Target, a DUF5062 family protein from an unclassified Shewanella: MKKNKHDAQLFKTAIKIGLAYALKRGYSLPEIPLSDPQKAEIIYRLLVQDKLIIALPQDKEDGPQIKHRLVVWISKQLPPEHPLLN

Starting minibinder: SEELSEEEIEEIKRRLSKTFNLYFELAERSGGKQADFYARLFAASVLSAARKYKVSERDVAKILRRIYKELSPREKRFFRRSAFFLKEERRKQ

A model of the two together, with the target as the first chain:
């Protein structure tokens, strides 16, 4: 898949929107500090649990592939004219 | 009033049960290698919910007992691990 020049910003957006989604859908998330990779694992799993994305094969559930799956997911959530999609 | 209604207790239970399932699944998919990490995250989530909804320690215990009763043996093991970390975190305060 071609690299989007905004992939890093799309990833941070996926984390922000994913955490907001978690709150709205009744997840109680901790207030302790977590790294972006740790947040991504949690968001990825809750999206799979809620059937918003299809799970990766277990042997492919690594950091880079989780990040990519979240970037793809957020790209579909944003309006098509969003600056990060152009 | 000073006490949570039954409806409020069941709503908080529902939220924590959903969150418990999330961390349990993460721990299981790690092959158990991250079980302590996700158990600590559940403990932190319980404390965060208690503060956010102003839940007394008595009502937290009530909610956790209701969750525990519905769990499979494997889920109960993870829950007990989380409860250990919950007690540890309260002691640090």
């Amino acid at each position: 898949m071609k690299k989007n020049k905004h992939d890093a910003q799309l990833f941070k957006t996926a984390i922000k929107i994913g955490l907001a989604y978690a709150l709205k859908r009744g997840y109680s998330l901790p207030e302790i500090p977590l790294s972006d990779p740790q947040k991504a694992e949690i968001i990825y799993r809750l999206l799979v649990q809620d059937k918003l994305i299809i799970a990766l094969p277990q042997d492919k559930e690594d950091g880079p592939q989780i990040k990519h799956r979240l970037v793809v997911w957020i790209s579909k959530q944003l309006p098509p004219e969003h600056p990060l999609l152009n | 009033s000073e006490e949570l209604s039954e409806e409020e207790i069941e709503e908080i239970k529902r939220r924590l049960s959903k969150t418990f399932n999330l961390y349990f699944e993460l721990a299981e998919r790690s092959g158990g290698k991250q079980a302590d990490f996700y158990a600590r995250l559940f403990a932190a989530s319980v404390l965060s919910a208690a503060r956010k909804y102003k839940v007394s320690e008595r009502d937290v215990a009530k909610i956790l007992r209701r969750i525990y009763k519905e769990l499979s043996p494997r889920e109960k093991r993870f829950f007990r691990r989380s409860a250990f970390f919950l007690k540890e975190e309260r002691r640090k305060q």

Every structure and every effect on binding described here is a computational prediction, not a measurement.

## Variant 1: T19M

T19M is predicted to bind far worse than its parent, the best design so far, and is discarded. Thr19, in the binder's first helix, rests against target Ser28 and hydrogen-bonds to its backbone. With methionine, the complex cannot be modelled reliably. Losing the hydroxyl and fitting a longer side chain against this target loop are both plausible costs.

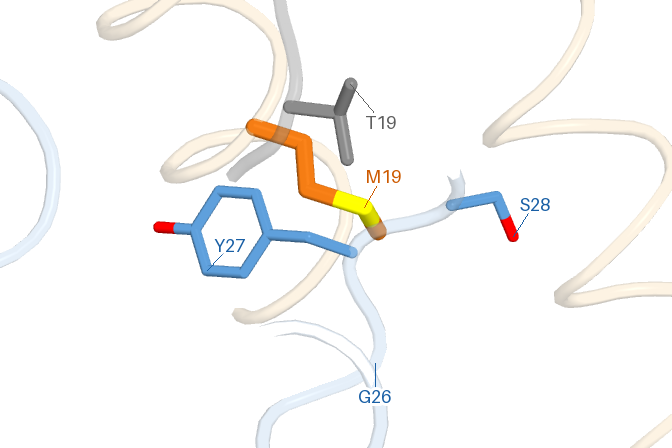
T19M beside target Gly26, Tyr27 and Ser28, with the old side chain in gray, the new one in orange and target residues in blue. The close-ups each come from a single predicted structure, whose polar contacts are dashed; the text follows the consensus of the predictions, so the two can differ.

## Variant 2: L16Q, T19N, A49H

Predicted binding is worse with L16Q, T19N and A49H, and the parent stays. Binder positions 16 and 49 lose their slight contact with target Ser28. Asn19 lies against target Tyr27, and neither it nor binder Ser45 keeps a hydrogen bond to the Ser28 backbone. New contacts with target Arg45 and Gln49 apparently do not compensate. The result fits a preference for threonine at 19, although the three mutations cannot be separated.

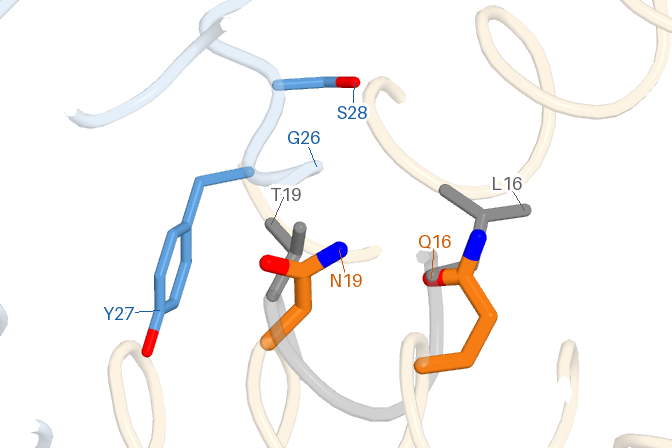
T19N and L16Q near target Gly26, Tyr27 and Ser28.

## Variant 3: L41M

L41M leaves predicted binding about the same and is not retained. Leu41, in the binder's second helix, contacts target Ile32, while methionine also reaches Pro30 and Leu34. Elsewhere, binder Lys18 and Leu26 gain contacts, and Phe37 loses its contact with target Gln38. This hydrophobic patch seems to accept either side chain, with no net reward for the wider reach.

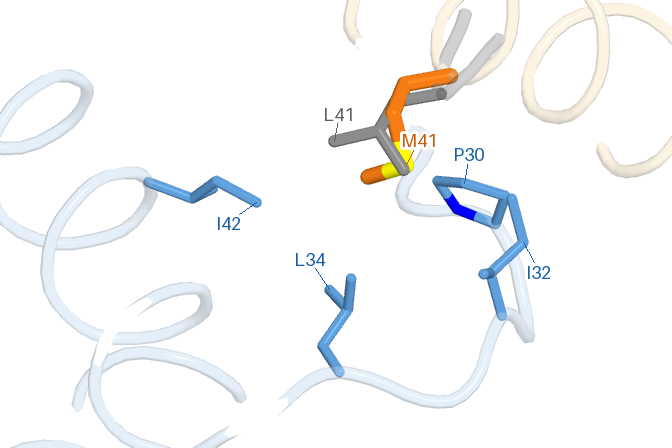
L41M with target Pro30, Ile32, Leu34 and Ile42.

## Variant 4: E3P, S45A

The variant carrying E3P and S45A is predicted to bind better and becomes the parent. Position 3 lies in a binder loop and has no lasting contact with the target as either residue. Ala45, in the second helix, sits against target Ser28, giving up the hydrogen bond that serine makes to its backbone. Binder Lys18 gains a backbone hydrogen bond with target Gln49, while binder Tyr38 loses its bond to Glu41. A small methyl group may suit this close approach, but a contribution from Pro3 cannot be excluded.

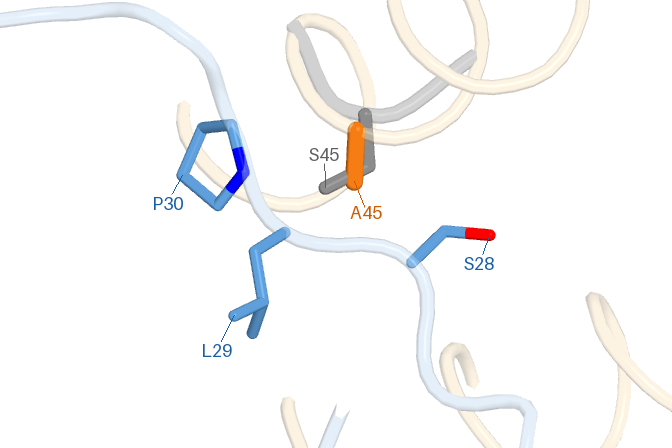
S45A beside target Ser28, Leu29 and Pro30.

## Variant 5: Q34R

Q34R improves predicted binding and is carried forward. Gln34, in the binder's second helix, has no persistent partner on the target, whereas arginine forms a salt bridge with target Glu41. Binder Tyr38 also regains its hydrogen bond to Glu41, and binder Asn21 forms one with target Gln49. The gain probably comes from placing a long, positively charged side chain within reach of the carboxylate.

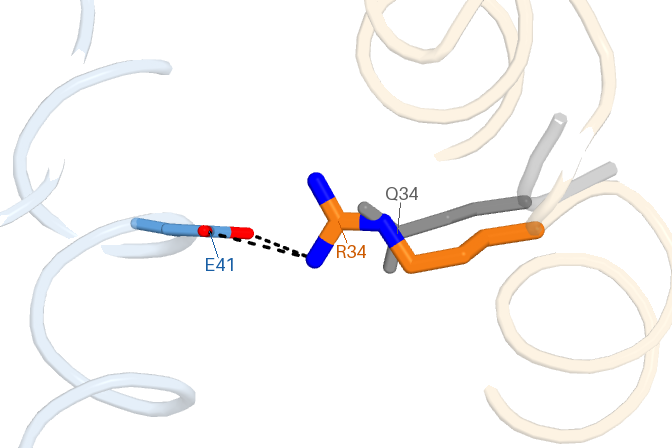
Q34R and target Glu41.

## Variant 6: E25S, F37Y, Y38F

Together, E25S, F37Y and Y38F are predicted to bind better, and all three join the parent. Binder position 25 remains peripheral, with serine grazing target Arg45 and Gln49. Phe37 lies against target Gln38, while Tyr37 only brushes Leu34, Gln38 and Glu41. Phe38 rests against target Glu41 without the hydrogen bond that tyrosine makes, and the bond from binder Asn21 to target Gln49 also disappears. These contacts do not explain the improvement, and no single mutation can be credited.

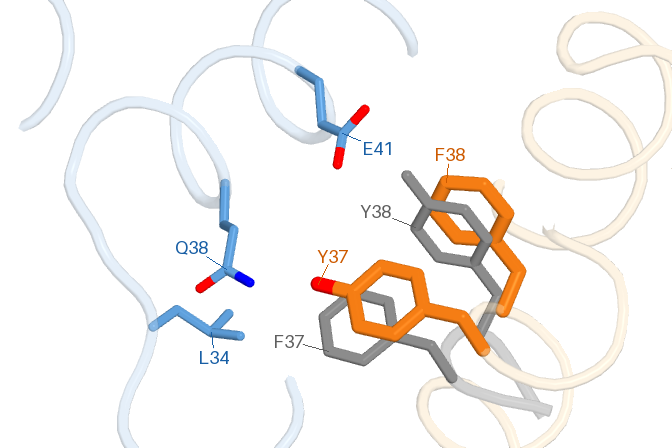
F37Y and Y38F near target Leu34, Gln38 and Glu41.

## Variant 7: R15K, A45L, R51M

The combination of R15K, A45L and R51M is predicted to bind much worse and is dropped. In the parent, binder Arg15 contacts target Gly26, Ala45 fits against Ser28 and Leu29, and Arg51 forms a salt bridge with Glu31. The variant yields no dependable complex. Leucine may crowd the target loop, and methionine cannot keep the salt bridge, but their separate effects are unknown.

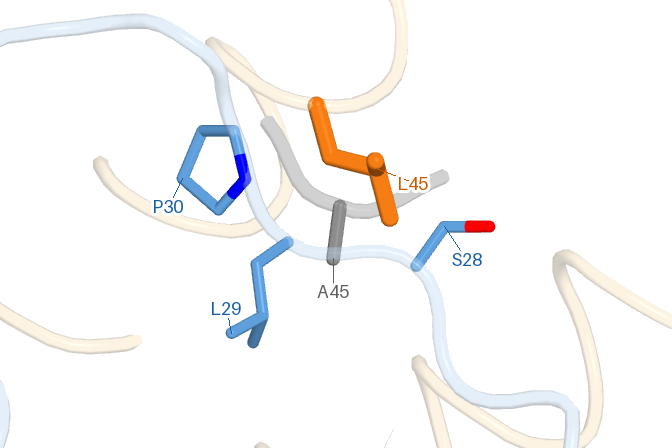
A45L beside target Ser28, Leu29 and Pro30.

## Variant 8: K18W

With K18W, predicted binding falls sharply, so the parent is unchanged. Lys18, in the binder's first helix, lies against target Tyr27 and hydrogen-bonds to the backbone of Arg25, despite their like charges. It also has a backbone hydrogen bond with target Gln49. The tryptophan variant cannot be placed with confidence, perhaps because a rigid, bulky indole does not fit where a slender chain does.

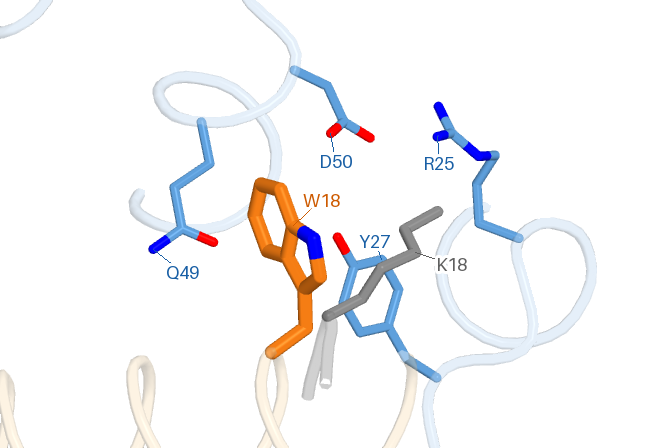
K18W among target Arg25, Tyr27, Gln49 and Asp50.

## Variant 9: R29L, L41I

R29L with L41I is predicted to bind far worse, and neither is kept. Binder Arg29 sits near the like-charged target Arg45, but it forms a salt bridge with Glu61 and hydrogen bonds involving the backbone at Leu56 and Gln58. Leucine stays against Arg45 and Gln58 but loses these polar interactions. Ile41 preserves the parent's contacts with target Pro30 and Ile32, although binder Phe38 leaves Glu41. The lost arginine network is the likelier cause, though it is not tested alone.

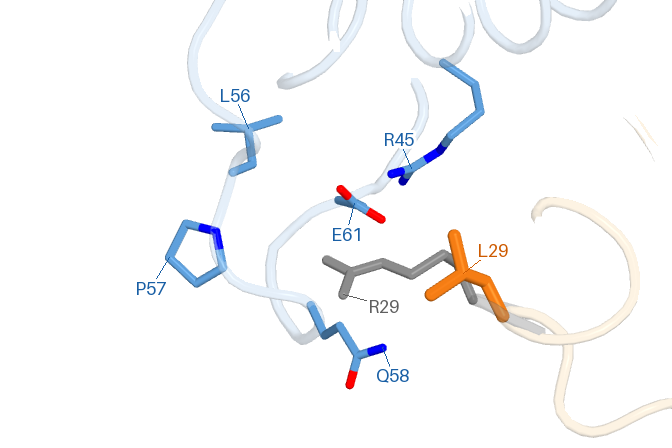
R29L with target Arg45, Leu56, Pro57, Gln58 and Glu61.

## Variant 10: Y23F, S25D, R34D

Y23F, S25D and R34D give much worse predicted binding and are discarded. The binder adopts a different pose, in which Phe23 still contacts target Ile42 and Asp25 only grazes Tyr27. Asp34 cannot keep the salt bridge with target Glu41, and instead pairs with Arg45 and hydrogen-bonds to Gln49. Charge reversal opposite Glu41 may drive the rearrangement, and the new salt bridge evidently does not make up for what is lost.

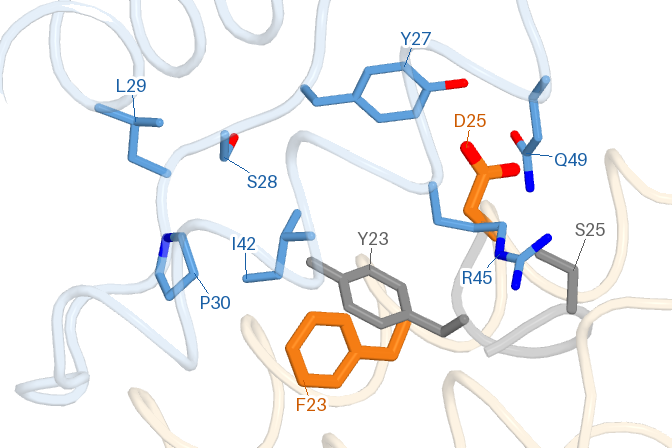
Y23F and S25D near target Tyr27, Ile42, Arg45 and Gln49.

## Variant 11: L22N, L26Q, R51Q

A variant with L22N, L26Q and R51Q is predicted to bind far worse and is set aside. In the parent's first helix, Leu22 nestles against target Tyr27, Arg45 and Leu46, and Leu26 against Ile42 and Arg45. No reliable binding mode emerges for the variant. Polar amides are probably poor substitutes on this largely nonpolar surface, and binder Gln51 also lacks the charge to pair with target Glu31.

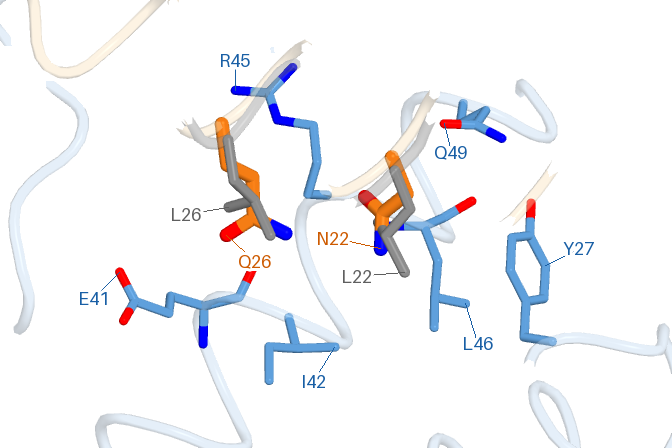
L22N and L26Q, with the variant superimposed on the parent's pose, near target Tyr27, Ile42, Arg45 and Leu46.

## Variant 12: R15F, A45P

Predicted binding is much worse for R15F with A45P, so the parent remains. Both mutations replace binder residues that face the target loop from Gly26 to Leu29, and the variant's position on the target is uncertain. Proline may distort the second helix where Ala45 meets the loop, while phenylalanine puts a rigid ring in place of the flexible Arg15. Either could account for the result.

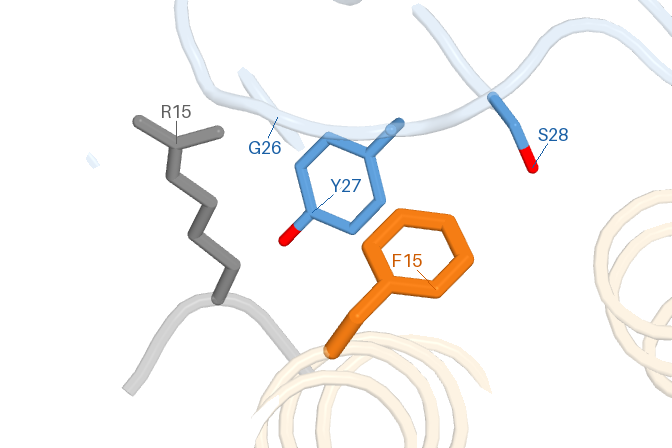
R15F near target Gly26, Tyr27 and Ser28.

## Variant 13: K52M

K52M makes no appreciable difference to predicted binding and is not adopted. Lysine and methionine at this position in the binder's second helix both make only glancing contact with target Leu23. The site appears too peripheral for a more hydrophobic side chain to help.

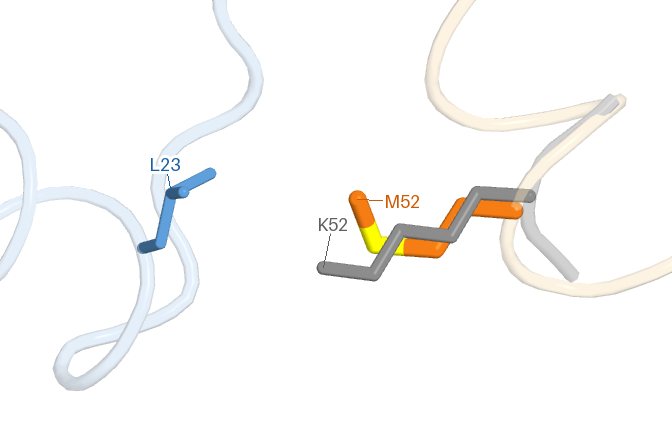
K52M and target Leu23.

## Variant 14: L41A, A44L

The pair L41A and A44L is predicted to bind far worse and is dropped. Binder Leu41 covers target Pro30 and Ile32, whereas alanine scarcely reaches Pro30. At binder position 44, alanine contacts Pro30 and leucine meets Ile32 instead. Binder Tyr23 and Tyr37 gain contacts, but Phe38 loses target Glu41, Ala45 loses Leu29, and Ser48 loses its hydrogen bond to the Leu29 backbone. Moving the bulk one helical turn along seems to unseat the second helix from the target loop.

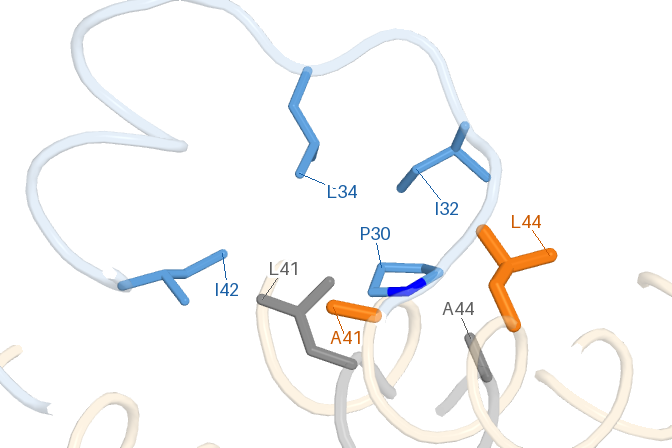
L41A and A44L with target Pro30, Ile32, Leu34 and Ile42.

## Variant 15: T19V, R34Q, R51K

T19V, R34Q and R51K together greatly weaken predicted binding, and none is retained. No trustworthy model of the complex results. Valine resembles binder Thr19 in shape but lacks the hydroxyl for bonding to the target Ser28 backbone. Gln34 undoes the favorable charge pairing with target Glu41, and Lys51 stays positive but has a shorter reach toward Glu31. The losses may be cumulative.

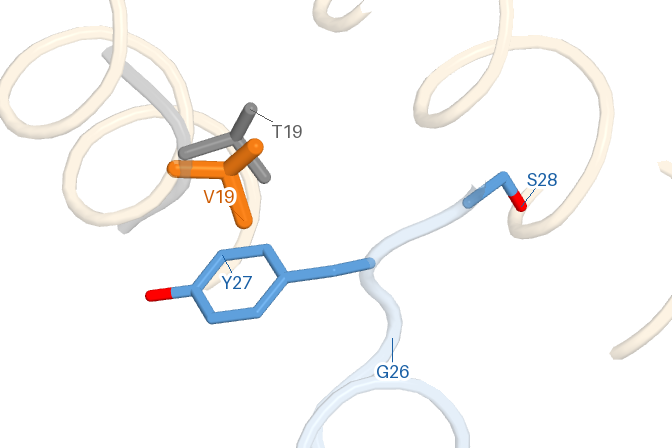
T19V beside target Gly26, Tyr27 and Ser28.

## Variant 16: K18M

K18M is predicted to bind about as well as the parent, which stays in place. Methionine lies along target Arg25, Gly26 and Tyr27 and keeps the backbone hydrogen bond with Gln49. It sheds both the hydrogen bond to Arg25 and the like-charge contact, although binder Arg14 now approaches Arg25 and binder Ser25 settles against Arg45. Considered alongside K18W, this suggests that a slim, flexible shape matters more than charge at position 18.

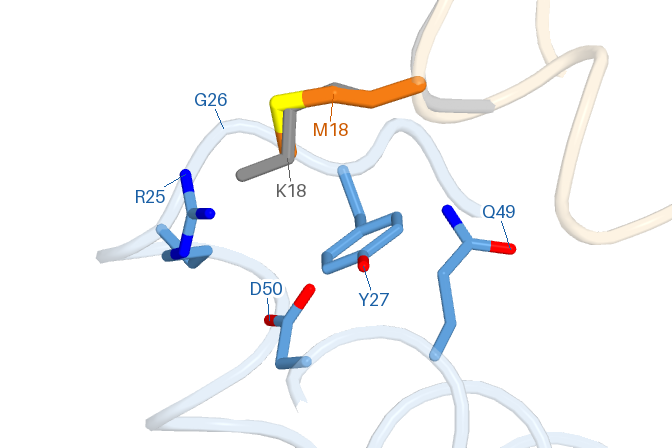
K18M among target Arg25, Gly26, Tyr27, Gln49 and Asp50.

## Variant 17: L22Y, L26R

For L22Y with L26R, predicted binding is far worse, and the parent is kept. The variant has no well-defined placement on the target. Tyrosine may be too large for the space that binder Leu22 fills among target Tyr27, Arg45 and Leu46. Arg26 would bring a positive charge next to target Ile42 and Arg45. As in variant 11, the two leucines change together, so their individual importance is unresolved.

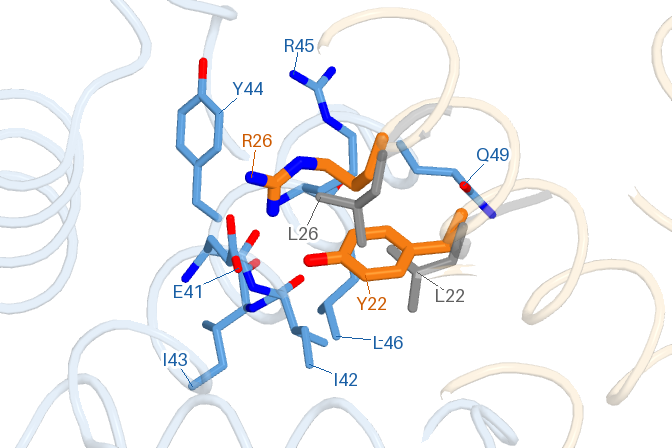
L22Y and L26R, with the variant overlaid on the parent's pose, near target Ile42, Arg45, Leu46 and Gln49.

## Variant 18: R15E

R15E is predicted to bind worse and is not carried forward. Binder Arg15 contacts target Gly26. Glutamate keeps that contact, extends to Tyr27 and hydrogen-bonds to Ser28, while binder Ala45 additionally meets Pro30. The added contacts do not account for the decline.

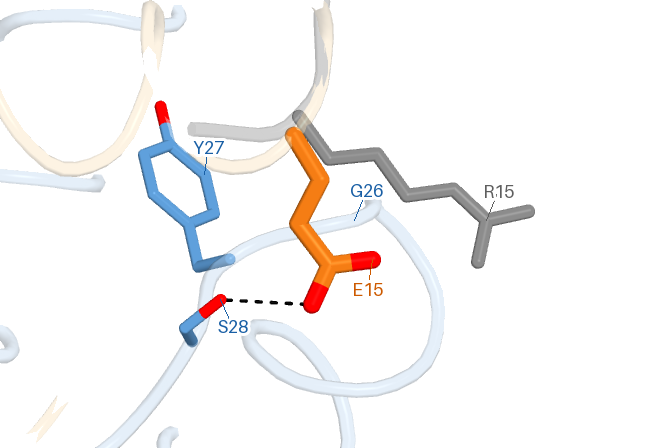
R15E near target Gly26, Tyr27 and Ser28.

## What the predictions favor

The best design is variant 6, which carries E3P, E25S, Q34R, F37Y, Y38F and S45A. It is predicted to bind far better than the starting minibinder, with a confidently modelled interface.

Final sequence: SEPLSEEEIEEIKRRLSKTFNLYFSLAERSGGKRADYFARLFAAAVLSAARKYKVSERDVAKILRRIYKELSPREKRFFRRSAFFLKEERRKQ

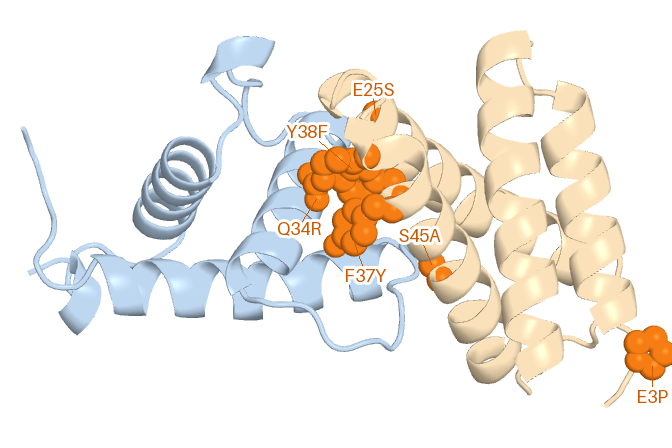
The final complex, with the target in pale blue, the binder in pale orange and side chains that differ from the start as orange spheres.

Along the target loop from Gly26 to Ile32, the predictions favor a close fit. Binder Thr19 hydrogen-bonds to the Ser28 backbone, and every variant replacing it fares worse. Small residues at binder positions 44 and 45 lie against the loop, Ser48 bonds to Leu29 and Glu31, and leucine or methionine at 41 covers Pro30 and Ile32. Position 18 accepts a slender lysine or methionine, and arginine remains preferred at 15.

Against the target surface formed by Tyr27, Ile42, Arg45 and Leu46, the predictions favor leucines at binder positions 22 and 26, with Tyr23 alongside. Binder arginines at 29, 34 and 51 pair with target Glu61, Glu41 and Glu31, respectively, although only the benefit of Arg34 is shown by a single mutation.

The predictions argue against tryptophan at 18, methionine at 19 and glutamate at 15. On evidence from combined mutations, they also disfavor bulk at 44 or 45, proline at 45, alanine at 41, polar or larger replacements for Leu22 and Leu26, and loss of the salt-bridging arginines.